# Nanobody design review: an Arsenicibacter rosenii nucleotidyl transferase domain

The target is the polymerase nucleotidyl transferase domain-containing protein from Arsenicibacter rosenii, possibly a single domain of it.

Target sequence: MHPIVEQKMASLKQLCEAHKIKSMYLFGSAVDGTFNEQRSDIDFLVRFQDGLRPEEAGQHLLTLQCELEDLFSRKVDLMIERPFRNPYFANSVEATKQMIYAA

Starting nanobody (VHH), numbered sequentially: QVQLVESGGGLVQPGGSLRLSCVDSRSISIFSIKNWYRQAPGKERELVAALGGFGRTAYADSVKGRFTISRDNAKNTVYLQMRDLKPEDTAVYYCNLEDMLYPDYNPWGQGTQVTVSS

Structure prediction before any mutation:
């Protein structure tokens, strides 16, 4: 885990709690050692707690993505954990994902 | 039946450019993964470009640097800008969504033909 994420873990945990996140993974360059502090996005994969309607999950996803961008002062990619059919995203997640929060 | 509608295909010379459009007729979340696939005659359908809900992109090696996927959320439209087209880019191009919020919603369009020939 890149130090930029590690340094913000307390705030990240509070955001996950506020948005009913069951689990969060980090993936991509922040895990595989290729992170560029000037250019890289931070990539997160989340699962919501059971019982959320899709509209509720969508609202949390939008707000959380914006709050994470504010927290890290950079672009954040945020995806919901699922069996991806797209091999490019599936392969990146499988190769690099690292759990950073669990409720 | 709700489907995606692709447009912008056509006949173009090598080195030319085309911009494909894909319109989703439903008002569904913009957080789906937007995919462009292509299928040449006698070949399997292959992924060409993908765009995540918050802007992450991926490209097949054969099109990197030449193709750009983008979106206009206000128009509910996904684009594939194709530059420096080559005869091997000749195929039917298909738009597809993988919805993150509604996992059973994975629609396909009927495709738009791109032909690159002198």
């Amino acid at each position: 885990m890149h130090p930029i994420v590690e340094q913000k873990m307390a705030s990240l945990k509070q955001l996950c709690e506020a948005h009913k996140i069951k689990s969060m993974y980090l993936f991509g360059s922040a895990v595989d050692g290729t992170f560029n502090e000037q250019r890289s996005d931070i990539d997160f994969l989340v699962r919501f707690q059971d019982g959320l309607r899709p509209e509720e999950a969508g609202q949390h996803l939008l707000t959380l993505q914006c709050e994470l961008e504010d927290l890290f002062s950079r672009k954040v990619d945020l995806m919901i954990e699922r069996p991806f059919r797209n091999p490019y995203f599936a392969n990146s997640v499988e190769a690099t994902k690292q759990m950073i929060y669990a409720a | 039946q709700v489907q995606l509608v692709e447009s912008g295909g056509g006949l173009v010379q090598p080195g030319g450019s085309l911009r494909l459009s894909c319109v989703d007729s439903r008002s569904i979340s913009i957080f789906s993964i937007k995919n462009w696939y292509r299928q040449a005659p006698g070949k399997e359908r292959e992924l060409v470009a993908a765009l995540g809900g918050f802007g992450r992109t991926a490209y097949a090696d054969s099109v990197k640097g030449r193709f750009t996927i983008s979106r206009d959320n206000a128009k509910n439209t996904v684009y594939l800008q194709m530059r420096d087209l080559k005869p091997e880019d000749t195929a039917v191009y298909y738009c597809n969504l993988e919805d993150m919020l509604y996992p059973d919603y994975n629609p396909w369009g009927q495709g738009t033909q791109v032909t690159v020939s002198s």

Nothing here is measured: every structure and every effect on binding is a computed prediction.

## Trial 1: L51S + M100W

In the binder, Leu51 (CDR2) has no stable contact, while Met100 (CDR3) rests on target Met79 and Ile80. With L51S + M100W, the binder is predicted to grip the target less well.

Ser51 only grazes target Phe89. Trp100 keeps Ile80, leaves Met79 and takes over Ala57 and Gly58 from binder Leu101, which shifts to target Pro54 as Tyr102 loses it. The bulky ring may crowd its neighbours, though the two mutations cannot be separated.

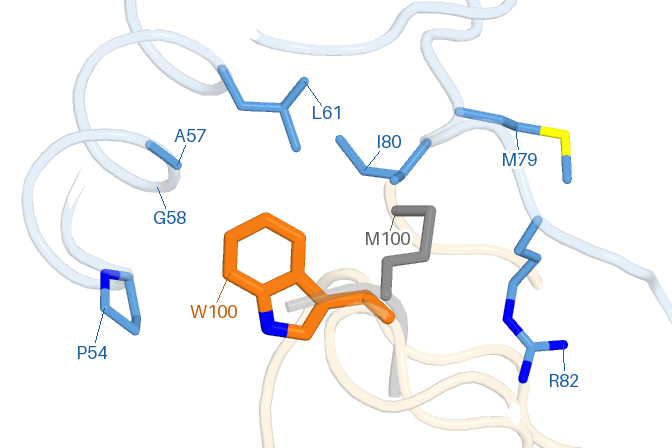
M100W near target Ala57, Gly58, Met79 and Ile80, with the old side chain gray, the new one orange and target residues blue. Each close-up shows one of several predicted models, with close polar atoms joined by dashes; some don't hold up in repeat predictions, and the text doesn't count them.

## Trial 2: Y102N

Binder Tyr102, in CDR3, lies against target Pro54. As a result of Y102N, predicted affinity decreases.

Asn102 finds no lasting partner, and binder Leu101 moves from target Ala57 and Gly58 to Ile80. An aromatic ring suits proline's nonpolar face, and a small amide probably cannot replace it.

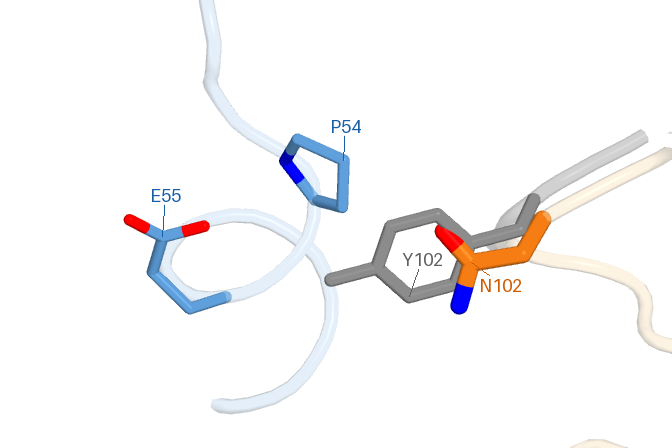
Y102N beside target Pro54 and Glu55.

## Trial 3: I33L + L101F

Binder Ile33 (CDR1) touches target Met79, Phe84 and Phe89, and Leu101 (CDR3) touches Ala57 and Gly58. The I33L + L101F variant's computed affinity increases, making it the best design so far.

Leu33 keeps Phe89 but trades Met79 and Phe84 for Asn86. Phe101 retains the old contacts and adds target Pro54 and Ile80. A broad ring plausibly covers this nonpolar surface more fully, but neither mutation is tested alone.

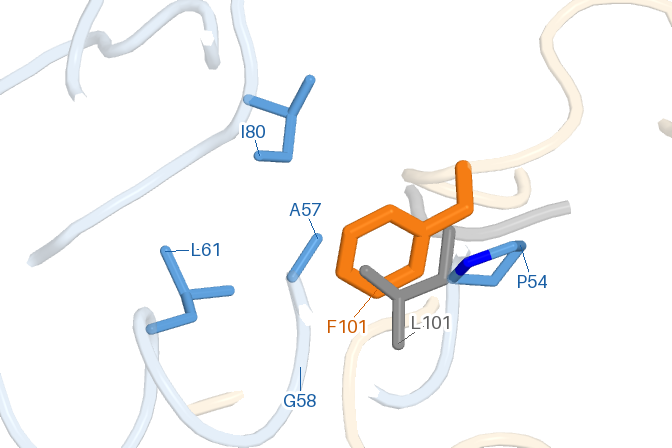
L101F among target Pro54, Ala57, Gly58, Leu61 and Ile80.

## Trial 4: N106D

Binder Asn106, in CDR3, hydrogen-bonds to target Arg82 and leans on Arg85. The N106D variant shows essentially unchanged predicted binding and is not kept.

Asp106 forms a salt bridge with Arg82 but loses Arg85. The charge pairing may only repay the lost contacts and the cost of shedding water.

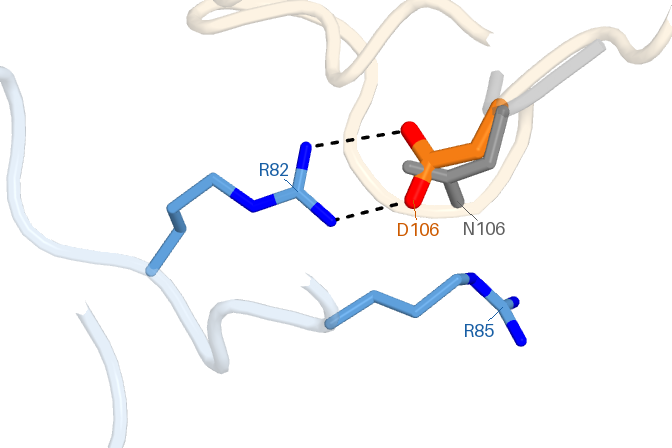
N106D beside target Arg82 and Arg85.

## Trial 5: A58V

Binder Ala58, in CDR2, touches target Tyr88. The computed verdict on A58V is strongly beneficial, and it becomes the best design so far.

Val58 reaches both Tyr88 and Phe89, and binder Leu33 picks up target Phe84, although Arg56 lets go of Phe89. Valine's extra methyl groups probably fill space against the aromatic rings that alanine leaves open.

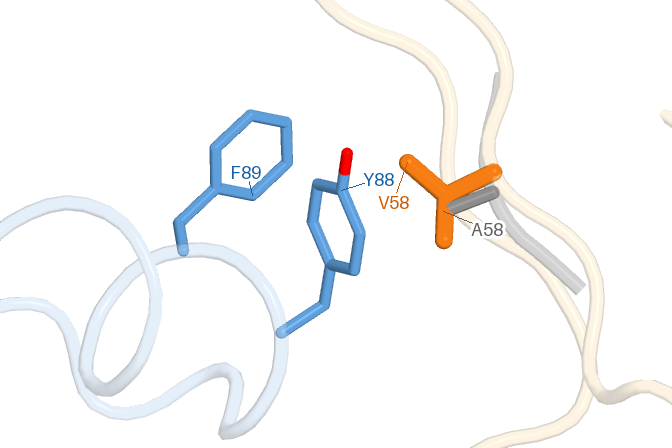
A58V against target Tyr88 and Phe89.

## Trial 6: F31L + L33Y + N106W

In the binder's CDR1, Phe31 covers target Gly58, Leu61 and Leu62, and Leu33 meets Phe84, Asn86 and Phe89. Asn106 engages target Arg82 and Arg85. Against the best design so far, the predicted outcome for F31L + L33Y + N106W is a large loss.

Leu31 keeps the same partners. Tyr33 gains Met79 but loses Asn86 and Phe89, and Trp106 gives up the Arg82 hydrogen bond. Binder framework residues Tyr37 and Leu47 also leave target Pro87. The larger rings may push the surfaces apart, but no single mutation can be blamed.

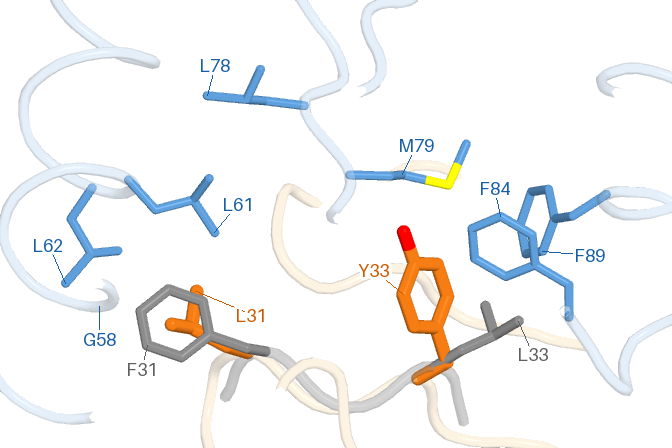
L33Y and F31L with target Gly58, Leu61, Leu62, Met79, Phe84 and Phe89.

## Trial 7: I30T + E98D

Binder Ile30 (CDR1) merely brushes target Leu62. Glu98 (CDR3) forms a salt bridge with target Arg82 and hydrogen-bonds to the backbone of Arg85 and Asn86. With I30T + E98D, the modelled grip is much weaker.

Thr30 makes no consistent contact. Asp98 pairs with both arginines but loses the backbone bonds. This suggests that glutamate's reach matters beyond its charge, though I30T may contribute.

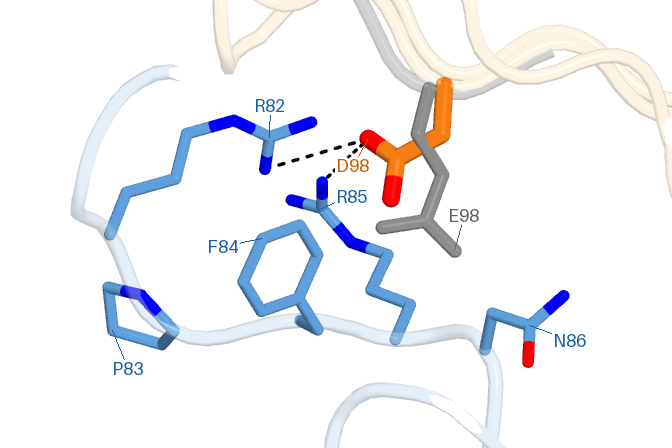
E98D beside the target loop from Arg82 to Asn86.

## Trial 8: F54P

Binder Phe54, in CDR2, sits against target Leu61, Leu62, Gln65 and Leu78. As a result of F54P, predicted affinity falls sharply.

No reliable bound arrangement emerges, so there are no new contacts to read. Proline removes the aromatic ring from a largely nonpolar site and may also distort the loop.

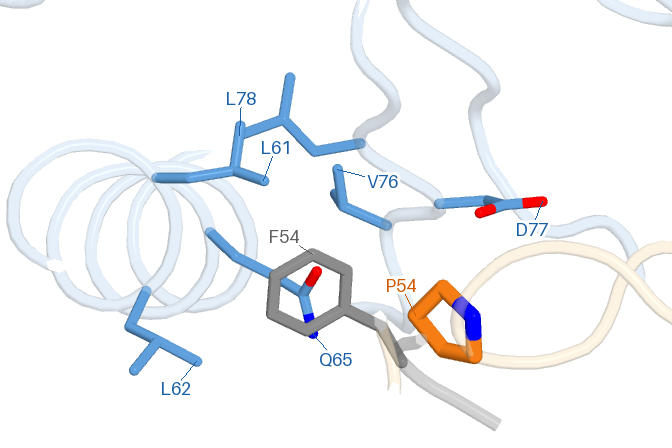
F54P near target Leu61, Leu62, Gln65 and Leu78.

## Trial 9: L33I + F54R + V58A

These mutations return binder Leu33 and Val58, both touching target Phe89, to their starting residues and replace Phe54 at the target's leucine patch. The L33I + F54R + V58A variant's expected affinity drops steeply.

The complex cannot be modelled with confidence. Arginine's charge likely suits the leucines poorly, but the earlier gain from Val58 is removed at the same time.

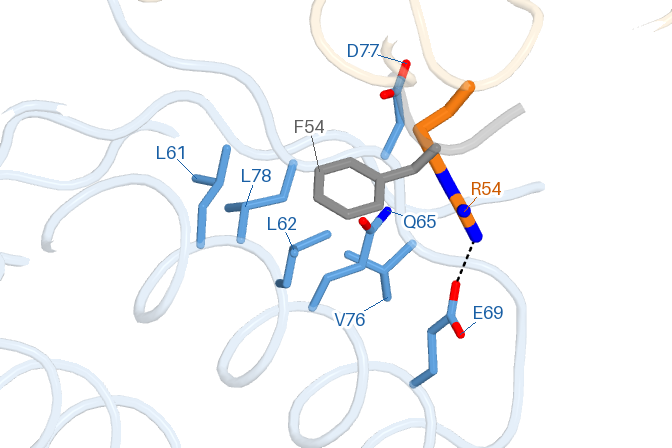
F54R near target Leu61, Leu62, Gln65, Glu69 and Leu78.

## Trial 10: V58S

Binder Val58 contacts target Tyr88 and Phe89. The V58S variant shows much poorer predicted binding.

Ser58 keeps only Tyr88, and binder Arg56 loses its hydrogen bond to that residue. Contacts with target Phe84 and Pro87 also go. Serine, like alanine, falls short of Phe89, which points to a need for nonpolar bulk here.

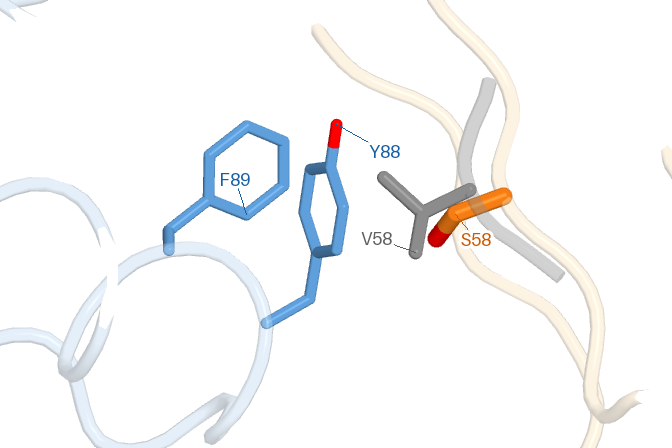
V58S against target Tyr88 and Phe89.

## Trial 11: N106D

This mutation returns, now alongside Val58, with binder Asn106 still touching target Arg82 and Arg85. The computed verdict on N106D is inconsequential, and it is again left out.

Asp106 now makes salt bridges to both arginines. These may be too exposed to water to improve on the neutral amide.

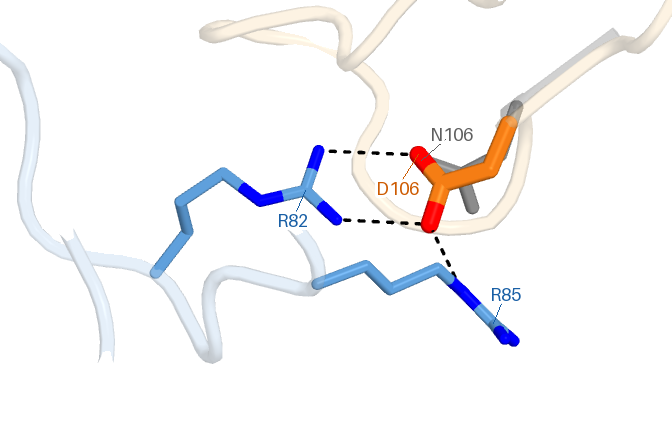
N106D with target Arg82 and Arg85.

## Trial 12: R56D + E98R + F101L

Binder Arg56 (CDR2) pairs with target Asp43 and Asp77 and hydrogen-bonds to Tyr88. Glu98 holds the target's Arg82–Asn86 loop, and Phe101 spans Pro54, Ala57, Gly58, Leu61 and Ile80. Relative to the best design so far, the predicted outcome for R56D + E98R + F101L is a heavy loss.

The binder's placement becomes uncertain. Both charge reversals would bring like charges together, and leucine offers less surface than phenylalanine. Any of these could contribute.

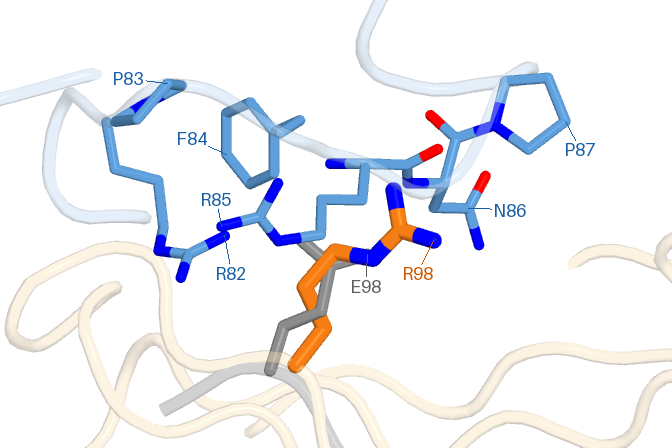
E98R, laid onto the earlier design's pose, beside target Arg82 to Pro87.

## Trial 13: F54Y

This mutation adds a hydroxyl to binder Phe54, which meets target Leu61, Leu62, Gln65 and Leu78. With F54Y, the binder is expected to grip the target far less well.

No trustworthy pose results. Since the ring is preserved, the site may lack room or a hydrogen-bond partner for the hydroxyl.

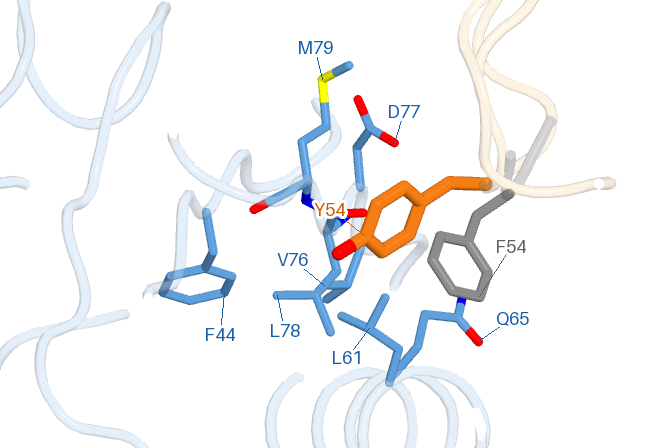
F54Y, laid onto the earlier design's pose, near target Phe44, Leu61, Gln65 and Leu78.

## Trial 14: I30L + F31Q + F54W

Binder Ile30 skims target Leu62, while Phe31 and Phe54 both press on Leu61 and Leu62. As a result of I30L + F31Q + F54W, computed affinity decreases greatly.

The binding mode is left unresolved. Glutamine brings polarity to a nonpolar surface and tryptophan may be too large, but their effects are not isolated.

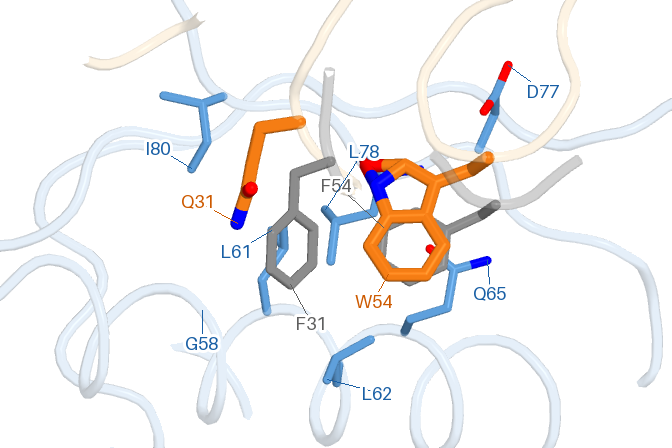
F54W and F31Q near target Gly58, Leu61, Leu62, Gln65 and Leu78.

## Trial 15: G52T + D99Q + N106D

Binder Gly52 (CDR2) has no regular contact. Asp99 (CDR3) bonds through its backbone to target Arg82, and Asn106 meets Arg82 and Arg85. The G52T + D99Q + N106D variant's predicted affinity rises, and it becomes the best design so far.

Thr52 hydrogen-bonds to target Asp77 and nestles against Met79 and Phe89, while binder Arg56 loses its Asp77 salt bridge. Gln99 keeps the backbone bond, and Asp106 pairs with both arginines. N106D alone makes little difference, so Thr52, with a hydroxyl and a methyl for this mixed surface, is a plausible source of the gain. A role for Gln99 cannot be excluded.

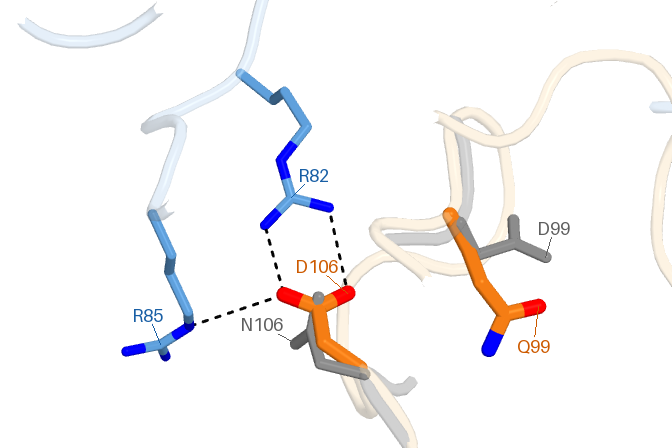
N106D and D99Q beside target Arg82 and Arg85.

## Trial 16: R56S

Binder Arg56 forms a salt bridge with target Asp43, lies against Asp77 and hydrogen-bonds to Tyr88. The R56S variant shows about the same modelled binding and is not adopted.

Ser56 hydrogen-bonds to target Asp41 and Asp77 instead. These bonds may compensate, so a positive charge seems dispensable with Thr52 present.

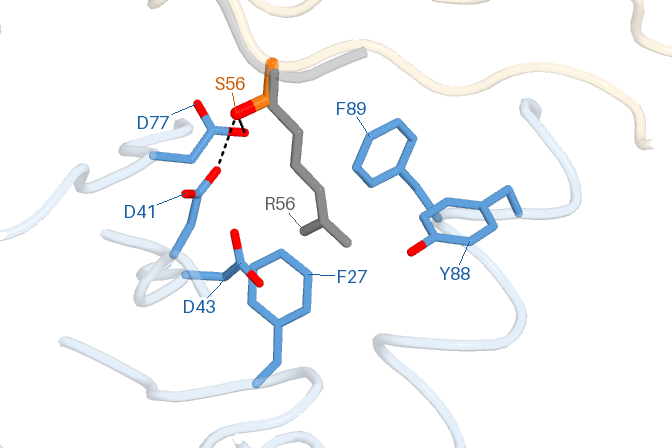
R56S near target Asp41, Asp43, Asp77 and Tyr88.

## Trial 17: F54D

Binder Phe54 still occupies the site formed by target Leu61, Leu62, Gln65 and Leu78. The computed verdict on F54D is severely detrimental.

No convincing complex is obtained. Aspartate likely removes nonpolar packing while placing a charge among leucines, consistent with a site selective for both shape and nonpolar character.

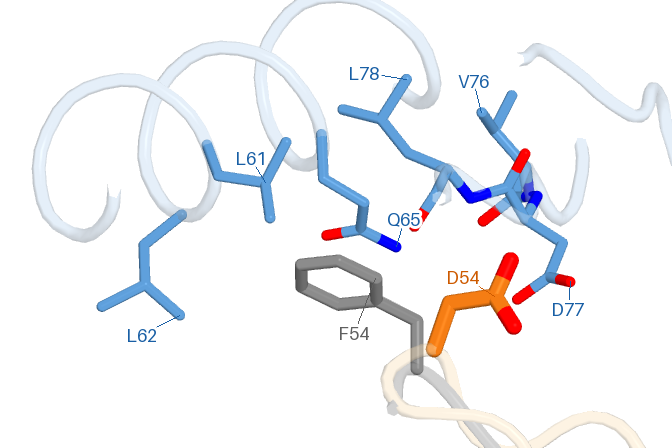
F54D, laid onto the earlier design's pose, near target Leu61, Leu62, Gln65 and Leu78.

## What this target wants from a binder

The best design overall comes from trial 15 and carries I33L + G52T + A58V + D99Q + L101F + N106D. It is predicted to bind far better than the start, with a confidently modelled interface.

Final sequence: QVQLVESGGGLVQPGGSLRLSCVDSRSISIFSLKNWYRQAPGKERELVAALTGFGRTVYADSVKGRFTISRDNAKNTVYLQMRDLKPEDTAVYYCNLEQMFYPDYDPWGQGTQVTVSS

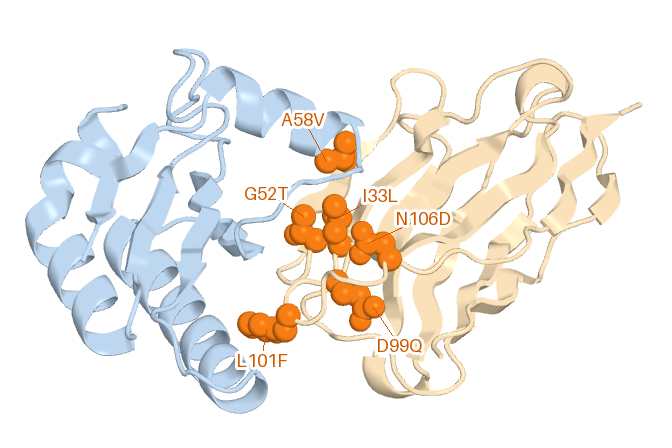
The final complex, with the target pale blue, the binder pale orange and side chains that differ from the start as orange spheres.

The predictions favor well-fitted nonpolar side chains. Binder position 54 prefers phenylalanine against target Leu61, Leu62, Gln65 and Leu78, and every variant replacing it loses a dependable pose. Position 58 prefers valine against target Tyr88 and Phe89, the clearest gain from a single mutation. Tyr102 outperforms asparagine in the starting design. Binder Phe31, Leu33, Met100 and Phe101 extend the nonpolar contact, though they are varied only in combinations.

Among polar residues, the predictions favor keeping binder Glu98, long enough to reach both target Arg82 and the backbone of Arg85 and Asn86. A small hydrogen-bond donor such as Thr52 appears to suit target Asp77. Binder position 56 accepts arginine or serine and position 106 asparagine or aspartate, so extra salt bridges alone promise little.

The predictions argue against even a hydroxyl added to binder Phe54, and against smaller or polar residues at 58. Less certainly, they disfavor shortening Glu98, reversing the charges at 56 and 98, and placing bulky rings at 33, 100 or 106.